# An antibody Fv against a DUF4926 protein

The starting design is an antibody Fv that lays its CDR-H3 loop across the strands of a DUF4926 domain-containing protein from Pseudomonadota. All structures and effects on binding are computed, and none has been tested experimentally.

Target: MLNINDVIKVSKNIQDNMRAGDLGTVVHIFDQNPPVYEIEFTDNEGHTLTTVPLQKEDMSLYWVASTKKYSN

Starting design: VH: EVQLQQSGPGLVKPSQTLSLTCAISGDSVSNSRRAWNWIRQSPSRGLEWLGRTYYSSSWSNDYAVSVKSRITINPDTSKNQFSLQLNSVTPEDTAVYYCARQLTITAVPEANFPLGVWGQGTMVTVSS VL: QAVVTQPASVSGSPGQSITISCTGTSSDVFKYDLVSWYQQHPGKAPKLIIYEVSKRPSGISYRFSGSKSGNTASLTISGLQAEDEANYYCSSYYEELSFGGGTKVTVL

Structure prediction before any mutation:
């Protein structure tokens, strides 16, 4: 469902530094059922703060890499 | 600290090509998480985004619809610069031109838009 | 055609709060949280003061705050100071980056 370089918005608070509404990027997809996505979070200079494995229900698609368009 | 220094002629005749250069210090034009933008400002049209260039496995450009038939934005990695060329100018192209680096809110340059670092501006007059 | 509109001017006295509106010209302009605000003093380049509706870049005073409700984004300047006298531009992404016409803030 999600692809590498898709940008997601976190749907709920995951941890202290990862709050609902924070943006992350799909950098890896683990071959599991259901799939688990490795999400990279950065500061506003593009430095990696953390990467976190998340499932689709924890996030919503924000920007679609294949179409280069924002999603709703 | 990142700084953008603009250069280029301030007077261009109608039908000629407007050419400006933006030199980057404290960052690399080829940083794959950045995008490098041109914006202009005139009394009649206000602030207008013109386009951007960015490197994501290859060089890409996004151009504003209003100028896409006339604009080229090119990186120069050896000089750590990027340029604006706008062909076939008319007096309606008279403006202050700015280069700008966008914030890197996400790791994907195409998905970032706020413009966090700006050059000093270059007044370009198109007149015969 | 403008994508967003702003009032031409807003004024306030030192110490007061003022609010500048930015209204989408169609109902879906602000469906994403892509609103930014820029401050521009005469002869200077614009300076980013708010992004993603309400976030401040490092170094921007807490006196500047942003919000969005429906098809309108707002910039509020509290504790108004003489240095706040400038033009303020909202921007949004709607198929491409675009800017409002700007609002001149006058400190009385």

Numbering is sequential along each chain. Binder residues are marked VH or VL, and unmarked residues are the target's.

CDR-H3 covers the target's hydrophobic V7, L23 and W63 and hydrogen-bonds to the backbone of N44 and G46. VH arginines pair with E40 and E45, while VL gathers around Y70.

## The acidic patch and central strands

Q: VH R33 and R34 form salt bridges with E40 and E45, and VH V108 rests on N5, V7 and W63. What does VH R33E/R34N/V108Y do?

A: The variant ranks lower. The tyrosine hydrogen-bonds to N5, but losing both salt bridges and bringing an acid to an acidic surface probably outweighs that.

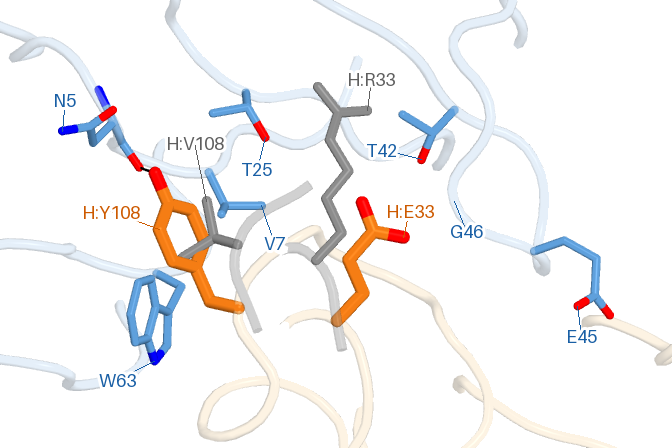
VH V108Y/R33E near target N5, W63 and E45, with old side chains gray, new ones orange and target residues blue. Only one of the repeated predictions is pictured each time, with dashes for its possible hydrogen bonds; the description keeps to bonds found in a majority of the models.

Q: VH T104 bonds to the backbone of N44 and G46, and VL L34 lies against Y70. How does VH T104N with VL L34F fare?

A: It ranks lower. The phenylalanine also reaches Y62, but the asparagine loses the G46 bond, which may loosen CDR-H3.

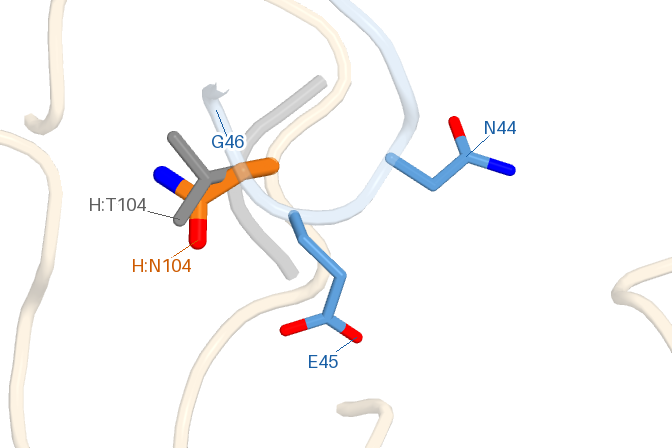
VH T104N beside target N44, E45 and G46.

Q: VH A107 grazes T25, E40 and T42. What follows from VH A107Y?

A: The design ranks far lower, with no reliable placement on the target. The position probably lacks room for a ring.

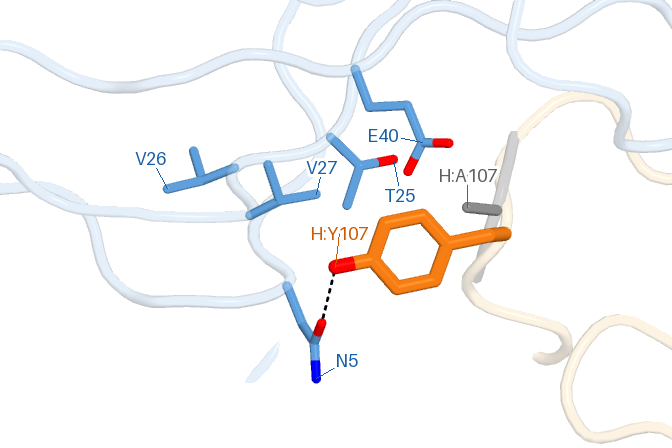
VH A107Y near target T25, V27 and E40.

Q: VH N112 brushes Y70, which VL L34 also contacts. What about VH N112S with VL L34F?

A: The pair ranks lower. Serine still skims Y70, and phenylalanine again adds Y62. Both variants with VL F34 fall behind, which casts suspicion on its bulk, though neither isolates it.

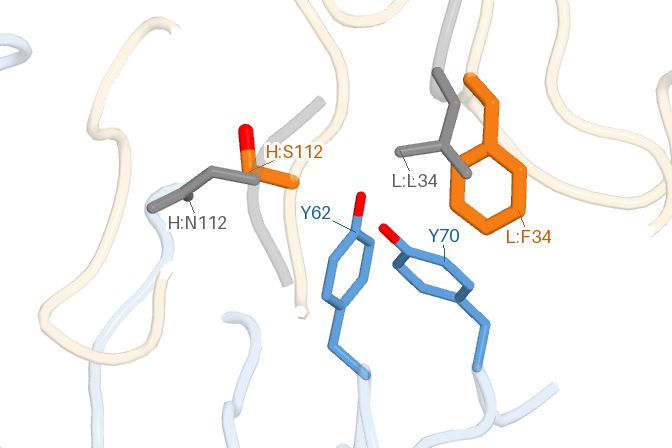
VL L34F and VH N112S beside target Y62 and Y70.

Q: VH Y54, in CDR-H2, only just reaches K68. Does VH Y54L matter?

A: The ranking hardly moves, and the start remains the running best. Leucine makes no lasting contact, suggesting a peripheral position, while VH E110 pairs with K68.

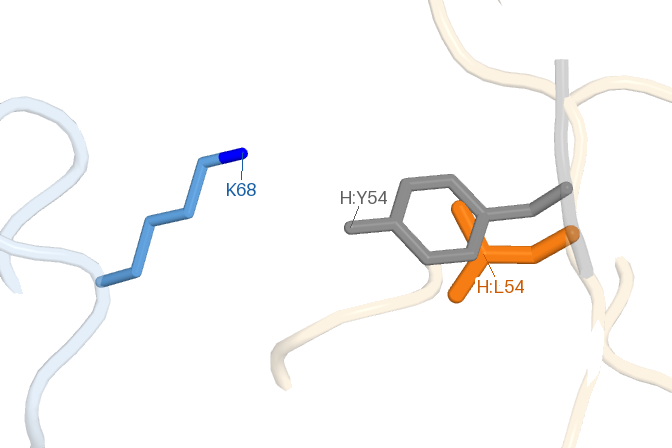
VH Y54L near target K68.

Q: VH R33 pairs with E40, VH Y54 grazes K68, and VL D33 pairs with K9. Where does VH R33E/Y54M with VL D33N land?

A: It ranks far lower, and no dependable complex emerges. Removing two complementary charges and putting glutamate near E40 is a plausible cause.

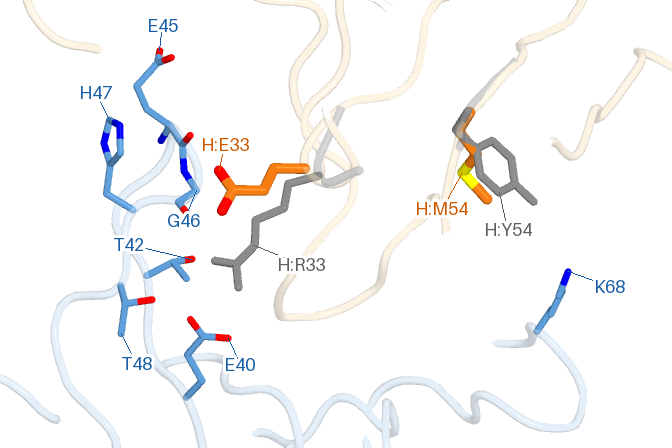
VH R33E/Y54M laid onto the earlier design's pose, near target E40, G46 and K68.

## Around Y70 and N44

Q: VH R34 bonds to E45, VL Y32 to the Y70 backbone, and framework residue VL Y51 to N44. What comes of VH R34N with VL Y32H/Y51R?

A: It ranks about level and is not kept. Asparagine lets go of E45 and arginine scarcely reaches N44, but the histidine's hydrogen bonds with K9 and S71 may compensate.

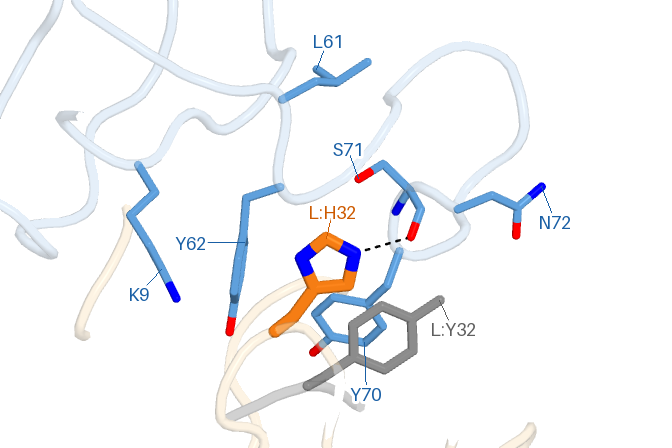
VL Y32H among target K9, Y62, Y70 and S71.

Q: VH R34 holds E45, while VH A111 sits against W63 and bonds through its backbone to Y70. How does VH R34F/A111R compare?

A: It ranks far lower, without a trustworthy pose. A long, charged arginine may not fit the alanine's aromatic surroundings, although the two swaps are not separated here.

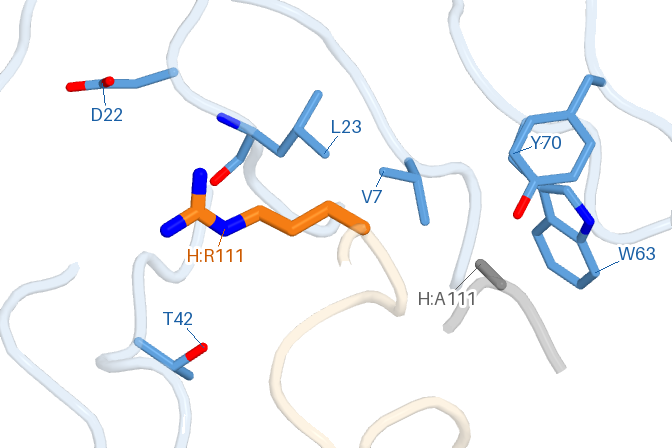
VH A111R laid onto the earlier design's pose, near target L23, W63 and Y70.

Q: VL L34, in CDR-L1, leans on Y70. What does VL L34V change?

A: This variant ranks higher and becomes the running best. Valine keeps the Y70 contact, VL E52 meets Y62, and VH E110 pairs with K68. The shorter side chain may let its neighbours settle closer.

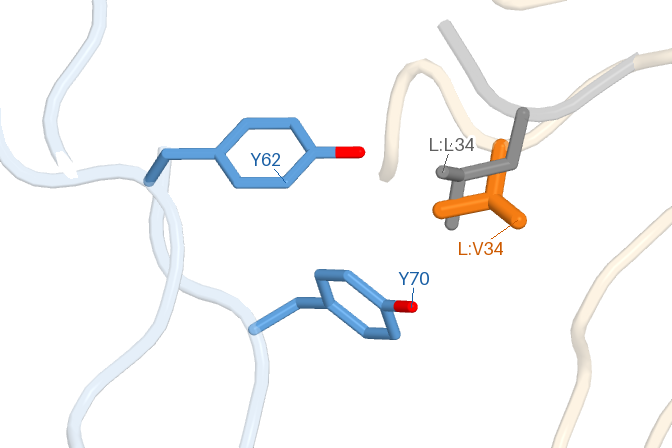
VL L34V beside target Y62 and Y70.

Q: VH L103, in CDR-H3, rests against N44. What happens with VH L103F?

A: The swap ranks lower. Phenylalanine still touches N44, but VH T104 loses its bonds to the backbone of N44 and G46, suggesting that the ring shifts the loop in this setting.

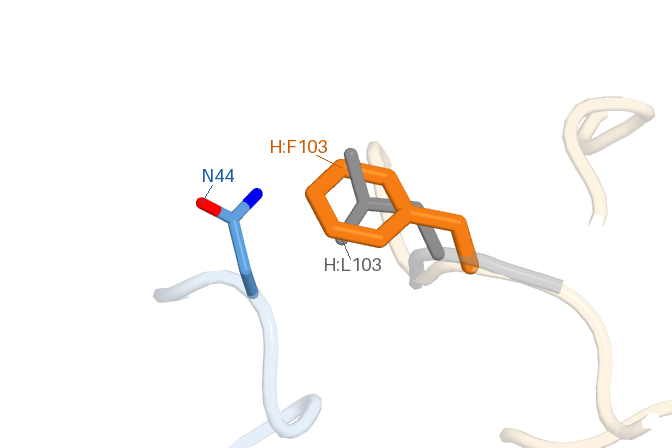
VH L103F beside target N44.

Q: VH E110 pairs with K68 and shares W63 with VH A111, while VH F113 contacts Y70. How does VH E110M/A111I/F113Y do?

A: It ranks far lower. Packing against W63 survives, but the salt bridge goes, as do the backbone bond and ring contact with Y70. Extra bulk probably displaces this stretch of the loop.

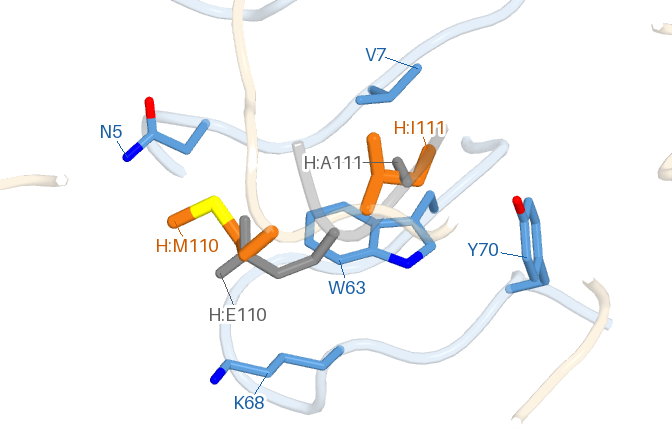
VH E110M/A111I near target W63, K68 and Y70.

## The E45 loop and the hydrophobic face

Q: VH R34 now bonds only to the backbone of E45, VH P114 has no stable contact, and VL K31 grazes N72. What of VH R34F/P114A with VL K31M?

A: The combination ranks higher, and all three swaps join the running best. Phenylalanine lies against E45, alanine stays clear of the target, and methionine still grazes N72. Ring packing or a backbone freed from proline could help, but no swap can be credited alone.

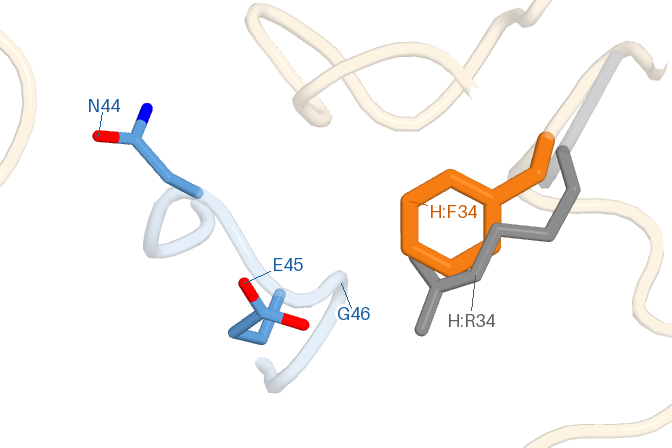
VH R34F near target N44, E45 and G46.

Q: VH F34 covers E45, VH T104 bonds to N44 and G46, and VL M31 skims N72. Where does VH F34Q/T104R with VL M31E rank?

A: It ranks far lower. Glutamine leaves E45, arginine keeps G46 but loses N44, and glutamate only brushes N72. VH R101 also loses its salt bridge to E45, so a disrupted fit around this target loop is the likely cause.

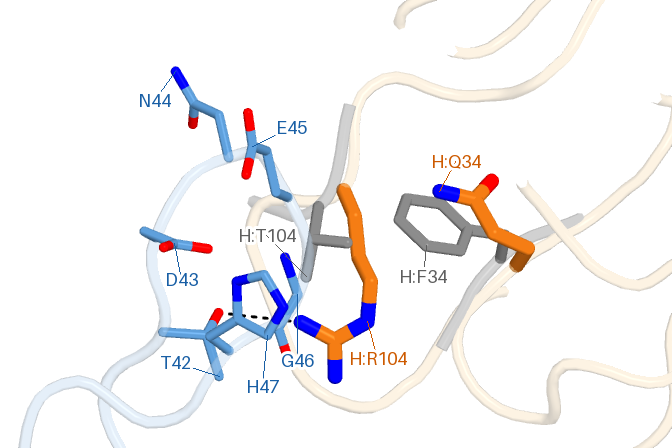
VH T104R/F34Q near target T42, N44, E45 and G46.

Q: VH L103 touches N44, and VH V108 nestles among N5, V7, T25 and W63. What does VH L103N/V108I bring?

A: The variant ranks far lower, and its placement is uncertain. Asparagine may give up useful nonpolar packing, or isoleucine may crowd a snug site.

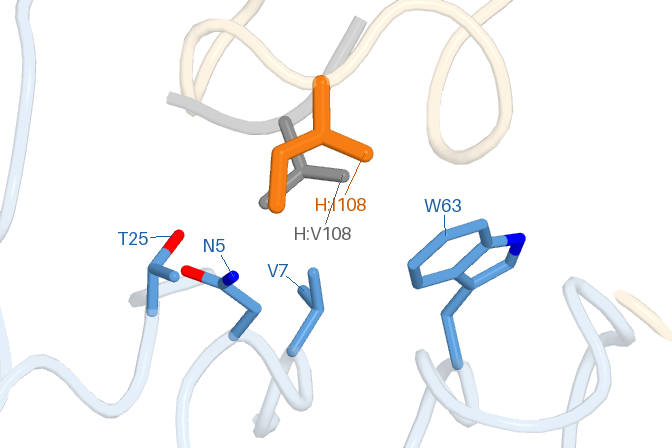
VH V108I among target N5, V7, T25 and W63.

Q: VH S57 has no lasting contact, VH T106 lies on V7 and L23, and VH A111 meets W63 and Y70. How does VH S57Y/T106F/A111I fare?

A: It ranks far lower, with no convincing complex. Overfilling the central interface seems likely, in keeping with the other variants that enlarge VH A111.

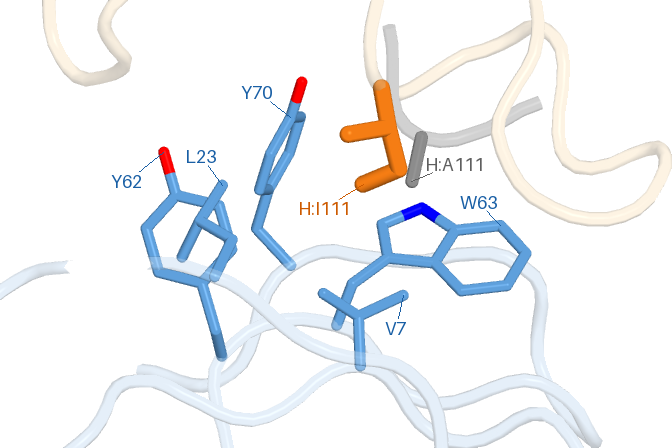
VH A111I near target V7, L23, W63 and Y70.

## The flanks of CDR-H3

Q: VH L103 contacts N44, while VH L115 makes no steady contact. What results from VH L103F/L115F?

A: The pair ranks higher and becomes the running best. VH F103 stays on N44 and VH F115 stays off the target, while VH E110 regains K68 and VH F113 regains Y70. Since VH L103F alone ranked lower earlier, the difference may lie in VH F115 supporting the loop or in the swaps adopted in between.

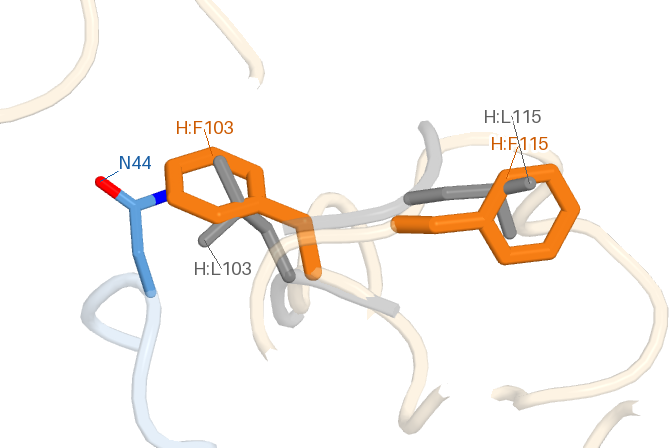
VH L103F/L115F with target N44.

Q: VH F103 lies against N44, and VH E110 contacts W63 and K68. What is the effect of VH F103N/E110A?

A: The design ranks lower. Asparagine loses N44, and alanine keeps W63 but cannot form the salt bridge. A new hydrogen bond from VH Y54 to K68 apparently does not make up for these losses.

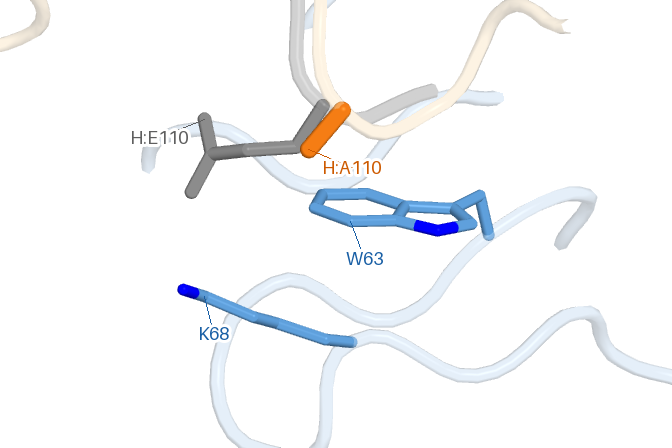
VH E110A beside target W63 and K68.

Q: VH R33 engages E40 and G46, and VL M31 now rests on N72. How does VH R33S with VL M31L compare?

A: It ranks far lower and cannot be placed reliably. Serine is short and uncharged, so losing the arginine's link to E40 is the likeliest explanation.

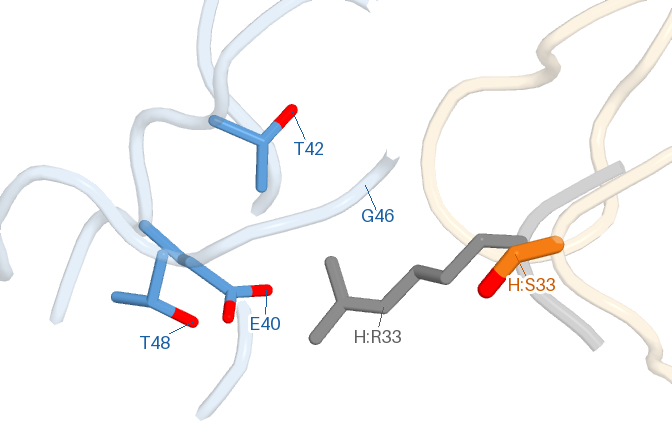
VH R33S near target E40, T42, G46 and T48.

## The whole interface

The best design overall carries VH R34F/L103F/P114A/L115F and VL K31M/L34V. It ranks far higher than the start, and its interface is predicted with confidence.

Final design: VH: EVQLQQSGPGLVKPSQTLSLTCAISGDSVSNSRFAWNWIRQSPSRGLEWLGRTYYSSSWSNDYAVSVKSRITINPDTSKNQFSLQLNSVTPEDTAVYYCARQFTITAVPEANFAFGVWGQGTMVTVSS VL: QAVVTQPASVSGSPGQSITISCTGTSSDVFMYDVVSWYQQHPGKAPKLIIYEVSKRPSGISYRFSGSKSGNTASLTISGLQAEDEANYYCSSYYEELSFGGGTKVTVL

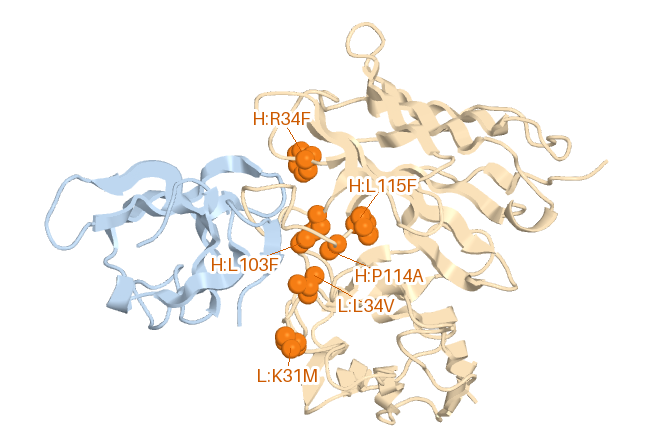
The final complex, with the target pale blue, the binder pale orange and side chains that differ from the start as orange spheres.

The predictions favor compact side chains at VH T106, A107, V108 and A111, where CDR-H3 crosses the strands, and VH T104 with its backbone bonded to N44. Around this centre they favor complementary charges, especially VH R33 opposite E40. The best design also pairs VH R101 with E45, VH E110 with K68 and VL D33 with K9. Y70 is best served by a small hydrophobic VL V34 alongside the rings of VH F113, VL Y32 and VL Y93.

Phenylalanine suits the flanking VH positions 34, 103 and 115, but only certain combinations support it. The swaps to avoid, judged mostly from variants with several changes, are those that enlarge the middle of CDR-H3, replace VH R33 or T104, or put asparagine at VH position 103.